The surface covered by this nanobody combined a stretch of β-strand and loop, parts of the neighbouring strands, and the helices alongside them. It belonged to a FAS1-like dehydratase domain-containing protein from a Myxococcales bacterium, and the sequence used may be just one domain of that protein.

Target sequence: MAKAEEFVGREYGPFTYHVGHEKIREYASATKNSHPWHHDEAAAEAVGGLMAPPMFAVIPTFKPVIACVSDEELEIDLAKLVHGEQEFQFHRPIRAGDKLITTGCMETVREKGPMYFVKIRTTTTDGDGEAVVTGLWNLVIRI

Starting nanobody: DVQLQASGGGSVQAGGSLRLSCVASQNLRNIDFAGWYRQVPGSQRERVALIDSDVTLYAGSVEGRFTISRDNAKNSIYLQMNNLKPEDSAVYYCRAFSNGFYWGQGTQVTVSS

Co-folded model of the target and the binder:
């Protein structure tokens, strides 16, 4: 059985996600965000084109996070996930038409009592290698 | 039971070529990414090559000599290994991610001087 610290620094991916115009609109509608920058291409032209709301970033980054904690050598059971948080740092907005490439990295793993506290960093670039968004995911999983 | 079936290993002289194949079962269809790993006895498995829908990544020690590819119609992942060196000798494993990780069984590659 490998110790949790042996998993620190492991990278999982790549995961490619193609950002669709309709997916952005669907997400904005489903989350009750009526801002025209997420719905109306003409209105969004002044800000560089149709853009996703910030929390849209969950969509391209979720699978990389799942991969980080699904390594069978880690022996984490996702059914025991008790709590999860994420923060996103944008280097630019996610825009319709983007090709996003994300890698997940196990940044820290700490065992405290009956819980694992896992921090995962996701790094997302576009097809030209330019940084788009960095995610920090904090998960609490019962042992 | 077997979700990934790796094959194509064998013995070859240095400078030679081999092509490894990894066939995924029909139940394992929506593979997000896959790759090849290798292991020398007494060492940790090391990543050799990864592929998703658009991107390939290689370990520095094999870049320019190895090519990973996939054939979605055959649900298969391949590793073309050219200009093989004795240090490439190892057991090679394929791995895939689709709502969890799956490993193939190993296939031995032996490169003699």
């Amino acid at each position: 059985m490998a110790k949790a610290e042996e998993f620190v620094g492991r990278e999982y991916g790549p995961f490619t996600y193609h950002v669709g115009h309709e997916k952005i609109r669907e997400y904005a509608s489903a989350t009750k965000n009526s801002h025209p920058w997420h719905h109306d291409e003409a209105a969004a032209e002044a800000v560089g084109g149709l853009m996703a709301p910030p929390m849209f970033a969950v969509i391209p980054t979720f699978k990389p996070v799942i991969a980080c904690v699904s390594d069978e050598e880690l022996e984490i059971d996702l059914a025991k996930l008790v709590h999860g948080e994420q923060e996103f740092q944008f280097h630019r907005p996610i825009r319709a038409g983007d090709k996003l490439i994300t890698t997940g990295c196990m940044e820290t793993v700490r065992e405290k009592g009956p819980m694992y506290f896992v921090k995962i960093r996701t790094t997302t670039t576009d097809g030209d290698g330019e940084a788009v968004v960095t995610g920090l995911w904090n998960l609490v999983i019962r042992i | 039971d077997v979700q990934l079936q790796a094959s194509g290993g064998g013995s070859v002289q240095a400078g030679g070529s081999l092509r490894l194949s990894c066939v995924a079962s029909q139940n394992l269809r929506n593979i997000d990414f896959a790759g090849w790993y290798r292991q020398v006895p007494g060492s940790q498995r090391e990543r050799v090559a990864l592929i998703d829908s658009d991107v390939t990544l290689y370990a520095g020690s094999v870049e320019g000599r190895f090519t990973i590819s996939r054939d979605n119609a055959k649900n298969s992942i391949y590793l073309q290994m050219n200009n093989l060196k004795p240090e490439d000798s190892a057991v090679y494993y394929c791995r895939a991610f689709s709502n969890g990780f799956y490993w193939g069984q190993g296939t031995q590659v032996t490169v003699s001087s």

All structures and changes in binding came from computation, not experiment. Residues are numbered sequentially along each chain, not by an antibody scheme. Each mutant was built on the best design up to that point, called the baseline, and compared with it.

## Mutant 1: position 52

The first mutant had asparagine in place of Asp52, in the binder's CDR2. The aspartate had no contacts to assign, since the starting design could not be placed reliably on the target.

The modelled interface improved greatly, and this became the baseline. Asn52 rested against target Pro14 and hydrogen-bonded to its backbone and to target Thr16. An amide can donate hydrogen bonds where a carboxylate normally only accepts them, which probably suited the proline's carbonyl.

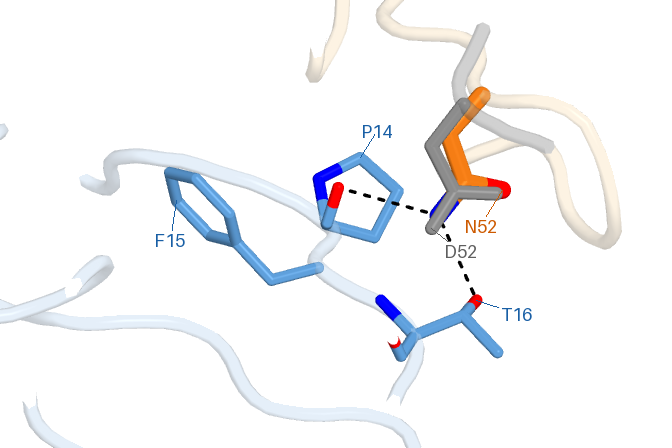
Asparagine (orange) in place of Asp52 (gray), with target Pro14, Phe15 and Thr16 in blue. The close-ups each come from a single predicted structure, whose polar contacts are dashed; some don't hold up in repeat predictions, and the text doesn't count them.

## Mutant 2: position 54

Next came threonine in place of Asp54. This CDR2 aspartate had lain against target Thr16 and Lys99, forming a hydrogen bond with the threonine and a salt bridge with the lysine.

The replacement was predicted to be strongly deleterious and was dropped. Thr54 kept the hydrogen bond but lost the packing and the salt bridge, suggesting that a neutral hydroxyl was a poor substitute for a charge beside the lysine.

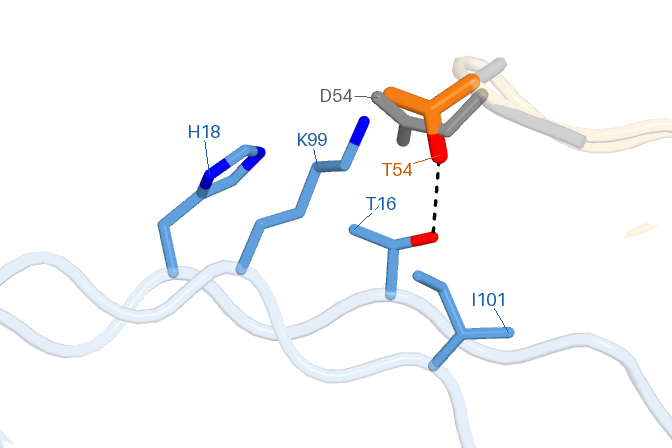
Threonine in place of Asp54, near target Thr16, His18, Lys99 and Ile101.

## Mutant 3: positions 33 and 54

This mutant combined leucine in place of Phe33 with glycine in place of Asp54. Phe33, in CDR1, had covered target Tyr12, Gly13, Pro14 and Phe15, while Asp54 had engaged target Thr16 and Lys99.

The modelled interface deteriorated sharply, and neither replacement was kept. No dependable binding pose remained. Losing either the flat ring or the carboxylate could have been responsible, and the pair could not be separated.

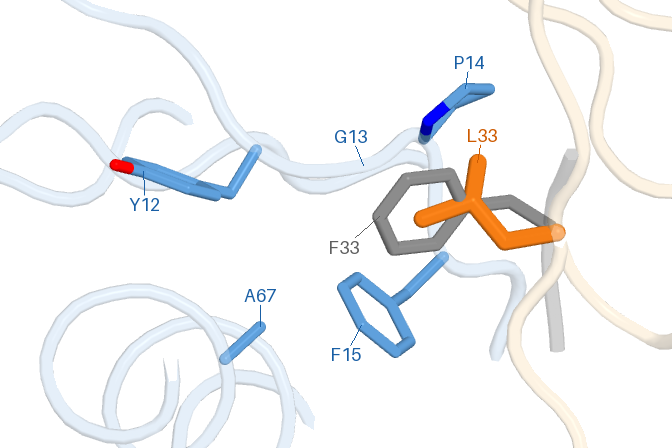
Leucine in place of Phe33, laid onto the baseline pose beside target Tyr12, Gly13, Pro14 and Phe15.

## Mutant 4: position 97

In CDR3, tyrosine was tried in place of Phe97, whose ring had sat against target Phe15 and Ala67.

The prediction was neutral, so phenylalanine stayed. Tyr97 touched the same residues, and its hydroxyl appeared to be tolerated without finding a partner.

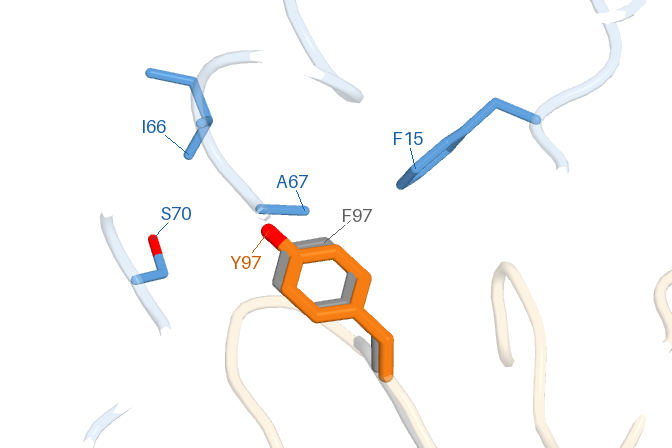
Tyrosine in place of Phe97, with target Phe15, Ile66, Ala67 and Ser70.

## Mutant 5: position 33

Here tyrosine stood in place of Phe33, the CDR1 ring lying over the target from Tyr12 to Phe15.

This was predicted to be beneficial and was carried forward. Tyr33 preserved the packing and added a hydrogen bond to the backbone of target Gly13, while binder Asp32 gained packing against target Lys63. Glycine leaves its backbone accessible, so the likely advantage was a polar anchor added without sacrificing the ring.

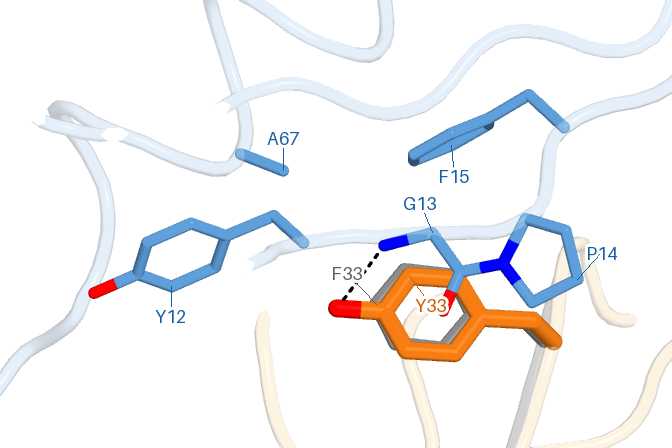
Tyrosine in place of Phe33, alongside target Tyr12, Gly13, Pro14 and Phe15.

## Mutant 6: position 53

Isoleucine went in place of Ser53, a CDR2 residue with no consistent contact with the target.

The modelled interface deteriorated, and serine was retained. Ile53 did not engage the target either, so contacts offered no explanation. A bulky, β-branched side chain may have disturbed the loop between binder Asn52 and Asp54.

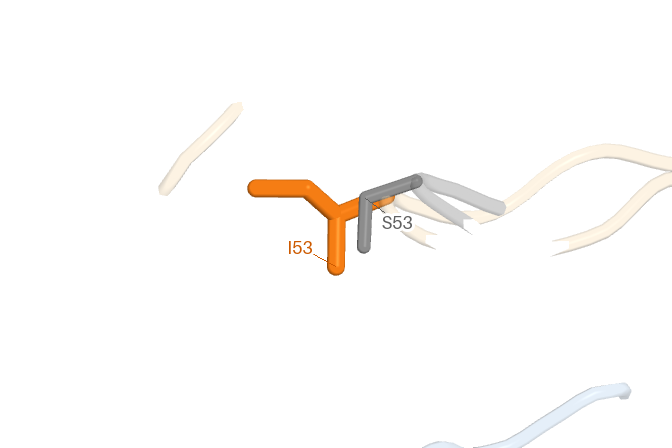
Isoleucine in place of Ser53, with no target residue near enough to draw.

## Mutant 7: position 99

The replacement was glycine in place of the binder's Asn99, in CDR3, which had formed no lasting contact with the target.

It came out neutral in the prediction and was not adopted. Gly99 also stayed clear of the target. A hydrogen bond between binder Gln44 and target Glu6 disappeared, apparently at little cost.

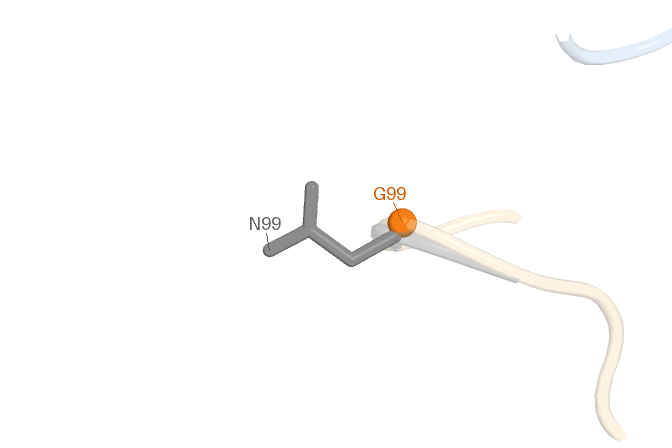
Glycine in place of binder Asn99, with no target residue within drawing range.

## Mutant 8: position 57

This mutant carried valine in place of Leu57, a CDR2 side chain that had leaned on target Pro14.

The modelled interface was essentially unchanged, and leucine remained. Val57 still reached the proline, and binder Leu50 now touched it too, so a smaller hydrophobic residue seemed sufficient.

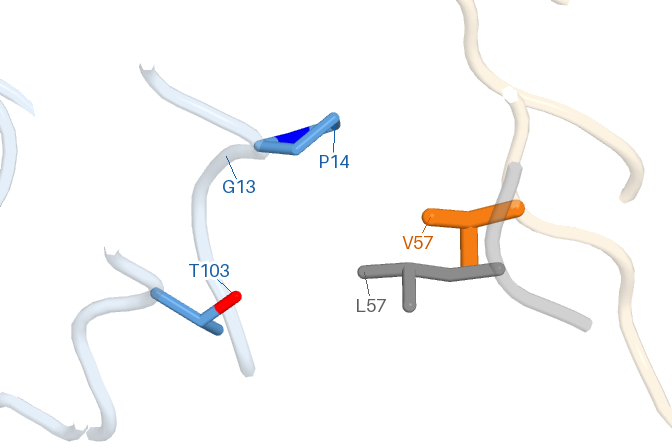
Valine in place of Leu57, near target Gly13, Pro14 and Thr103.

## Mutant 9: position 32

Asparagine was introduced in place of Asp32. The CDR1 aspartate had contacted target Phe15 and Lys63 and formed a salt bridge with the latter.

The predicted effect was severely deleterious, and the mutant was discarded. It had no reliable pose on the target. Because asparagine is almost the same size as aspartate, the lost charge was the probable cause. The swap that had helped at position 52 had the opposite effect beside a lysine.

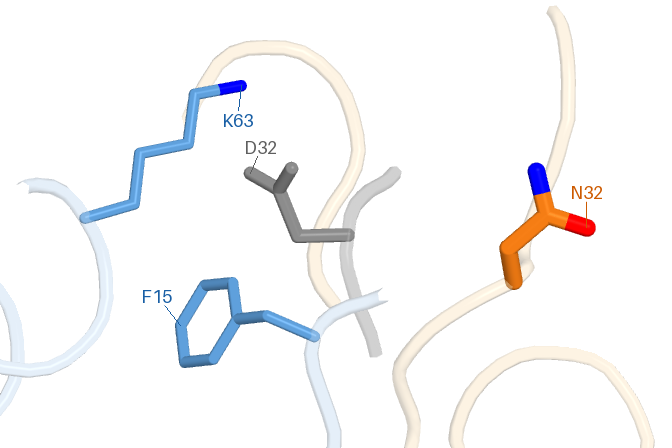
Asparagine in place of Asp32, superimposed on the baseline pose with target Phe15 and Lys63.

## Mutant 10: position 97

Isoleucine was tested in place of Phe97, the CDR3 ring in contact with target Phe15 and Ala67.

A large deterioration of the modelled interface followed, leaving the baseline as it was. The mutant could not be placed with confidence. Since tyrosine had been tolerated, the site probably needed the reach and flat face of an aromatic ring, beyond hydrophobicity alone.

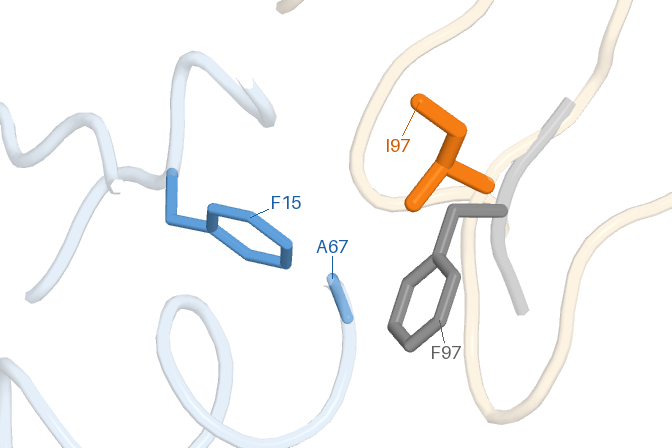
Isoleucine in place of Phe97, overlaid on the baseline pose next to target Phe15 and Ala67.

## Mutant 11: position 56

This one had alanine in place of Thr56, a CDR2 residue without a stable contact with the target.

The modelled interface improved, and Ala56 joined the baseline. The alanine made no regular contact either, leaving the gain unexplained. An indirect effect on the neighbouring binder residues, Val55 and Leu57, was one possibility.

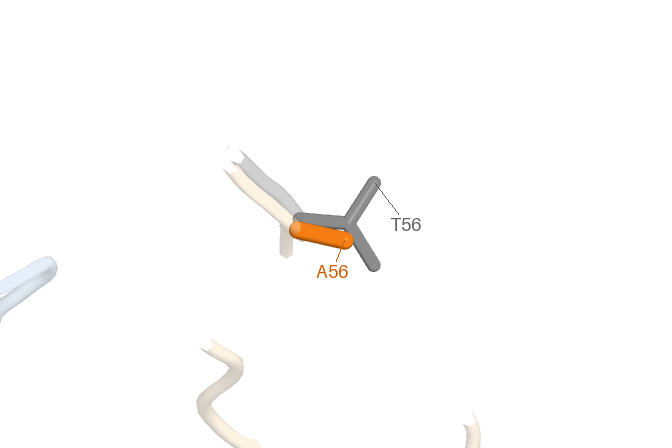
Alanine in place of Thr56, with no target residue close enough to show.

## Mutant 12: positions 57 and 97

Lysine in place of Leu57 was paired with tyrosine in place of Phe97. The leucine had touched target Pro14, and the phenylalanine target Phe15 and Ala67.

Together they were predicted to be neutral and were not kept. Lys57 only grazed target Glu11, Pro14 and Thr103, Tyr97 kept the ring's usual partners, and binder Asp32 lost its packing against target Lys63. Close hydrophobic contact at position 57 therefore looked dispensable.

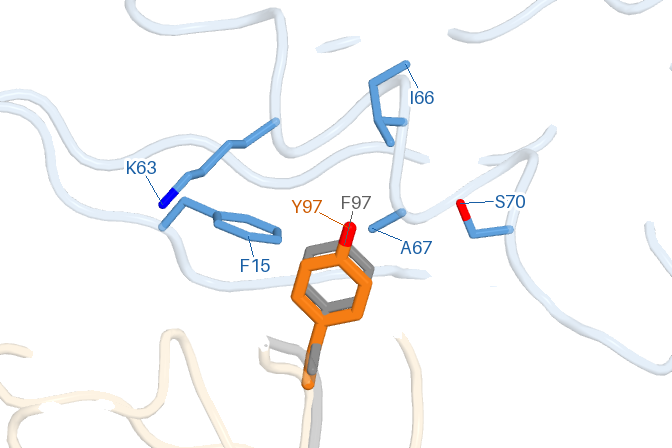
Tyrosine in place of Phe97, shown with target Phe15, Lys63, Ile66, Ala67 and Ser70.

## Mutant 13: positions 54 and 100

The replacements were glutamate in place of Asp54 and leucine in place of Gly100. Asp54 had bonded to target Thr16 and Lys99, whereas Gly100, in CDR3, had no persistent contact.

The combination was predicted to be deleterious, and both were dropped. Glu54 kept the salt bridge and packed against target Thr16, His18 and Lys99, but its hydrogen bond moved from Thr16 to His18. Leu100 found no steady partner. The longer acid may have fitted less well, or CDR3 may have needed its glycine.

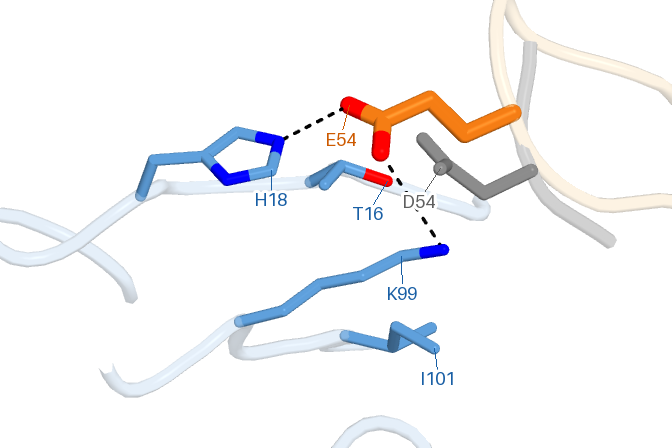
Glutamate in place of Asp54, among target Thr16, His18, Lys99 and Ile101.

## Mutant 14: positions 34 and 97

Methionine in place of Ala34 accompanied tyrosine in place of Phe97. Ala34, in CDR1, had not consistently touched the target, while Phe97 had rested on target Phe15 and Ala67.

With this pair the modelled interface improved, and both entered the baseline. Tyr97 kept the same partners, and Met34 made no regular contact. Elsewhere, binder Arg45 gained a backbone hydrogen bond to target Arg10, and binder Arg95 came close to that same positive residue. Tyrosine's earlier neutrality hinted that methionine contributed, perhaps through packing within the nanobody, but it was never tested alone.

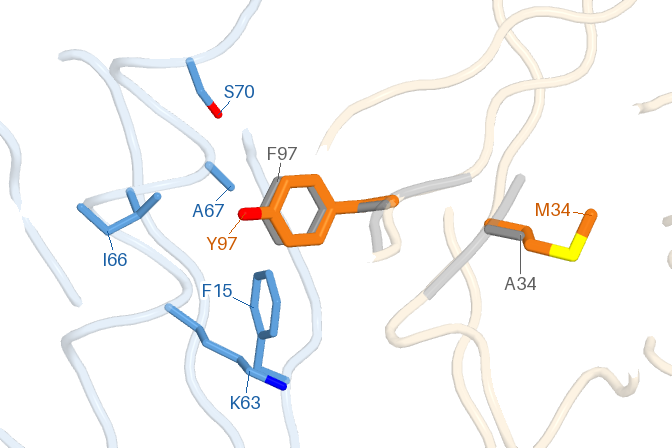
Tyrosine in place of Phe97 and methionine in place of Ala34, with target Phe15, Lys63, Ile66, Ala67 and Ser70.

## Mutant 15: position 95

Phenylalanine was put in place of Arg95. This CDR3 arginine had formed salt bridges with target Asp71 and Glu72 while sitting near the like charge of target Arg10.

The change was predicted to be highly deleterious, so arginine stayed. No convincing pose emerged. Pairing with the acidic patch presumably mattered much more than any repulsion from Arg10.

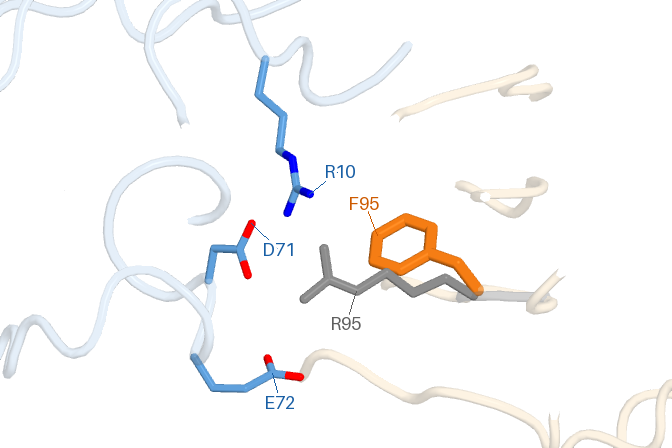
Phenylalanine in place of Arg95, set on the baseline pose with target Arg10, Asp71 and Glu72.

## Mutant 16: positions 52 and 57

This mutant had aspartate in place of Asn52 and tyrosine in place of Leu57. Both old residues had packed against target Pro14, and Asn52 had also hydrogen-bonded to its backbone and to target Thr16.

The modelled interface deteriorated heavily, and the pair was rejected. As with the starting design, which also carried Asp52, the pose was uncertain. That made the aspartate a plausible cause, though the effect of Tyr57 remained unknown.

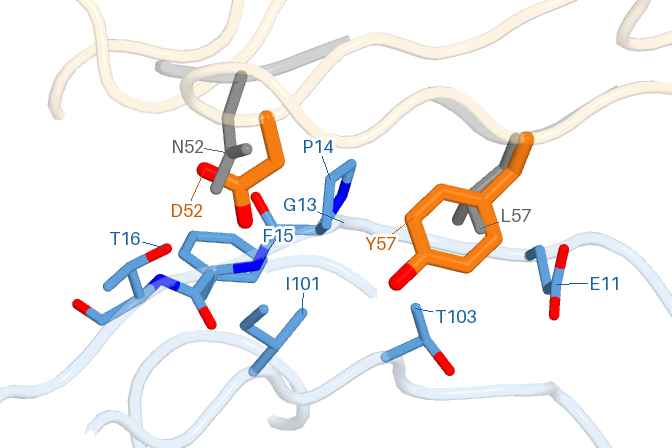
Tyrosine in place of Leu57 and aspartate in place of Asn52, laid onto the baseline pose near target Glu11, Gly13, Pro14, Phe15 and Thr16.

## Mutant 17: position 52

Methionine was tried in place of Asn52, the binder's hydrogen-bonding partner for target Thr16 and the Pro14 backbone.

This replacement was predicted to be very deleterious and was not retained. The mutant lacked a trustworthy pose. Methionine is uncharged but cannot donate a side-chain hydrogen bond, so the benefit of asparagine probably went beyond removing aspartate's charge.

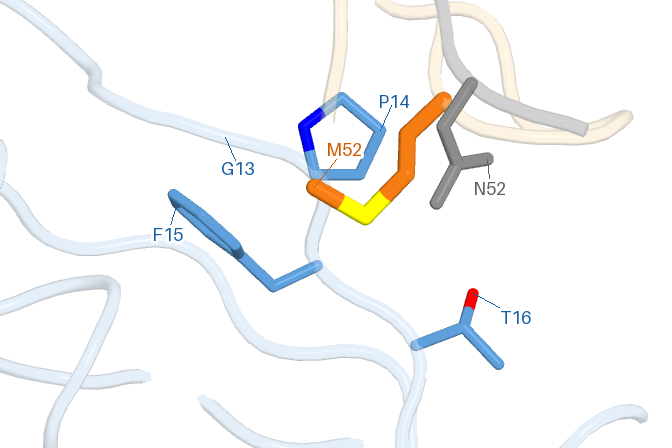
Methionine in place of Asn52, overlaid on the baseline pose with target Gly13, Pro14, Phe15 and Thr16.

## Mutant 18: position 33

Isoleucine was placed at position 33, in place of the tyrosine that had spanned target Tyr12 to Phe15 and hydrogen-bonded to the Gly13 backbone.

The modelled interface deteriorated substantially, and tyrosine was kept. Ile33 still touched target Gly13, Pro14 and Phe15, but lost Tyr12 and the hydrogen bond. Binder Asp32, Arg45 and Leu50 also lost contacts with target Phe15, Arg10 and Gly13, respectively. The ring seemed to have helped seat the surrounding interface.

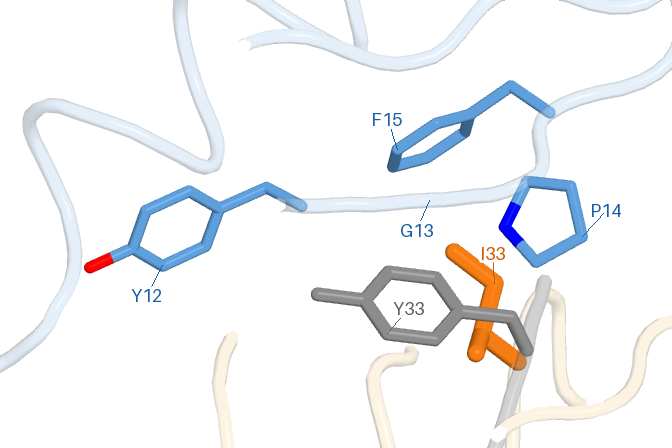
Isoleucine in place of Tyr33, beside target Tyr12, Gly13, Pro14 and Phe15.

## The final design and what the target favored

The best design overall was mutant 14, which differed from the start by Tyr33, Met34, Asn52, Ala56 and Tyr97. Its modelled interface was confidently placed and far better than that of the starting design.

Final nanobody: DVQLQASGGGSVQAGGSLRLSCVASQNLRNIDYMGWYRQVPGSQRERVALINSDVALYAGSVEGRFTISRDNAKNSIYLQMNNLKPEDSAVYYCRAYSNGFYWGQGTQVTVSS

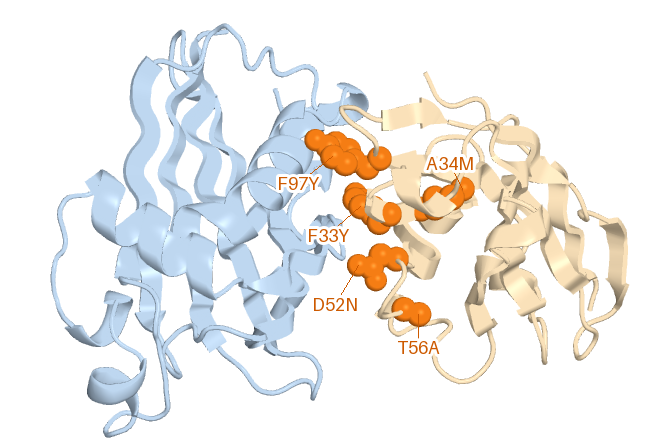
The final complex, with the target in pale blue, the binder in pale orange and side chains that differ from the start as orange spheres.

The predictions favored aromatic rings and well-placed hydrogen bonds along the target's Tyr12 to Thr16 stretch. Binder position 33 did best with tyrosine, which reached the Gly13 backbone. Position 97 accepted phenylalanine or tyrosine against target Phe15 and Ala67, and position 52 preferred asparagine, facing target Pro14 and Thr16.

Around that centre, they favored complementary charges: binder Asp32 with target Lys63, binder Asp54 with target Lys99, and binder Arg95 with target Asp71 and Glu72. The final model also had binder Arg45 and Arg47 paired with target Glu73 and Glu11, and binder Phe101 against target Tyr12 and the Ala67 to Asp71 region, although none of these was varied.

Binder positions 57 and 99 tolerated some change, and away from the contacts, Ala56 and the Met34 and Tyr97 pair were favored for unclear reasons. The predictions argued against isoleucine at 33, 53 or 97, against aspartate or methionine at 52, and against removing the charge at 32, 54 or 95.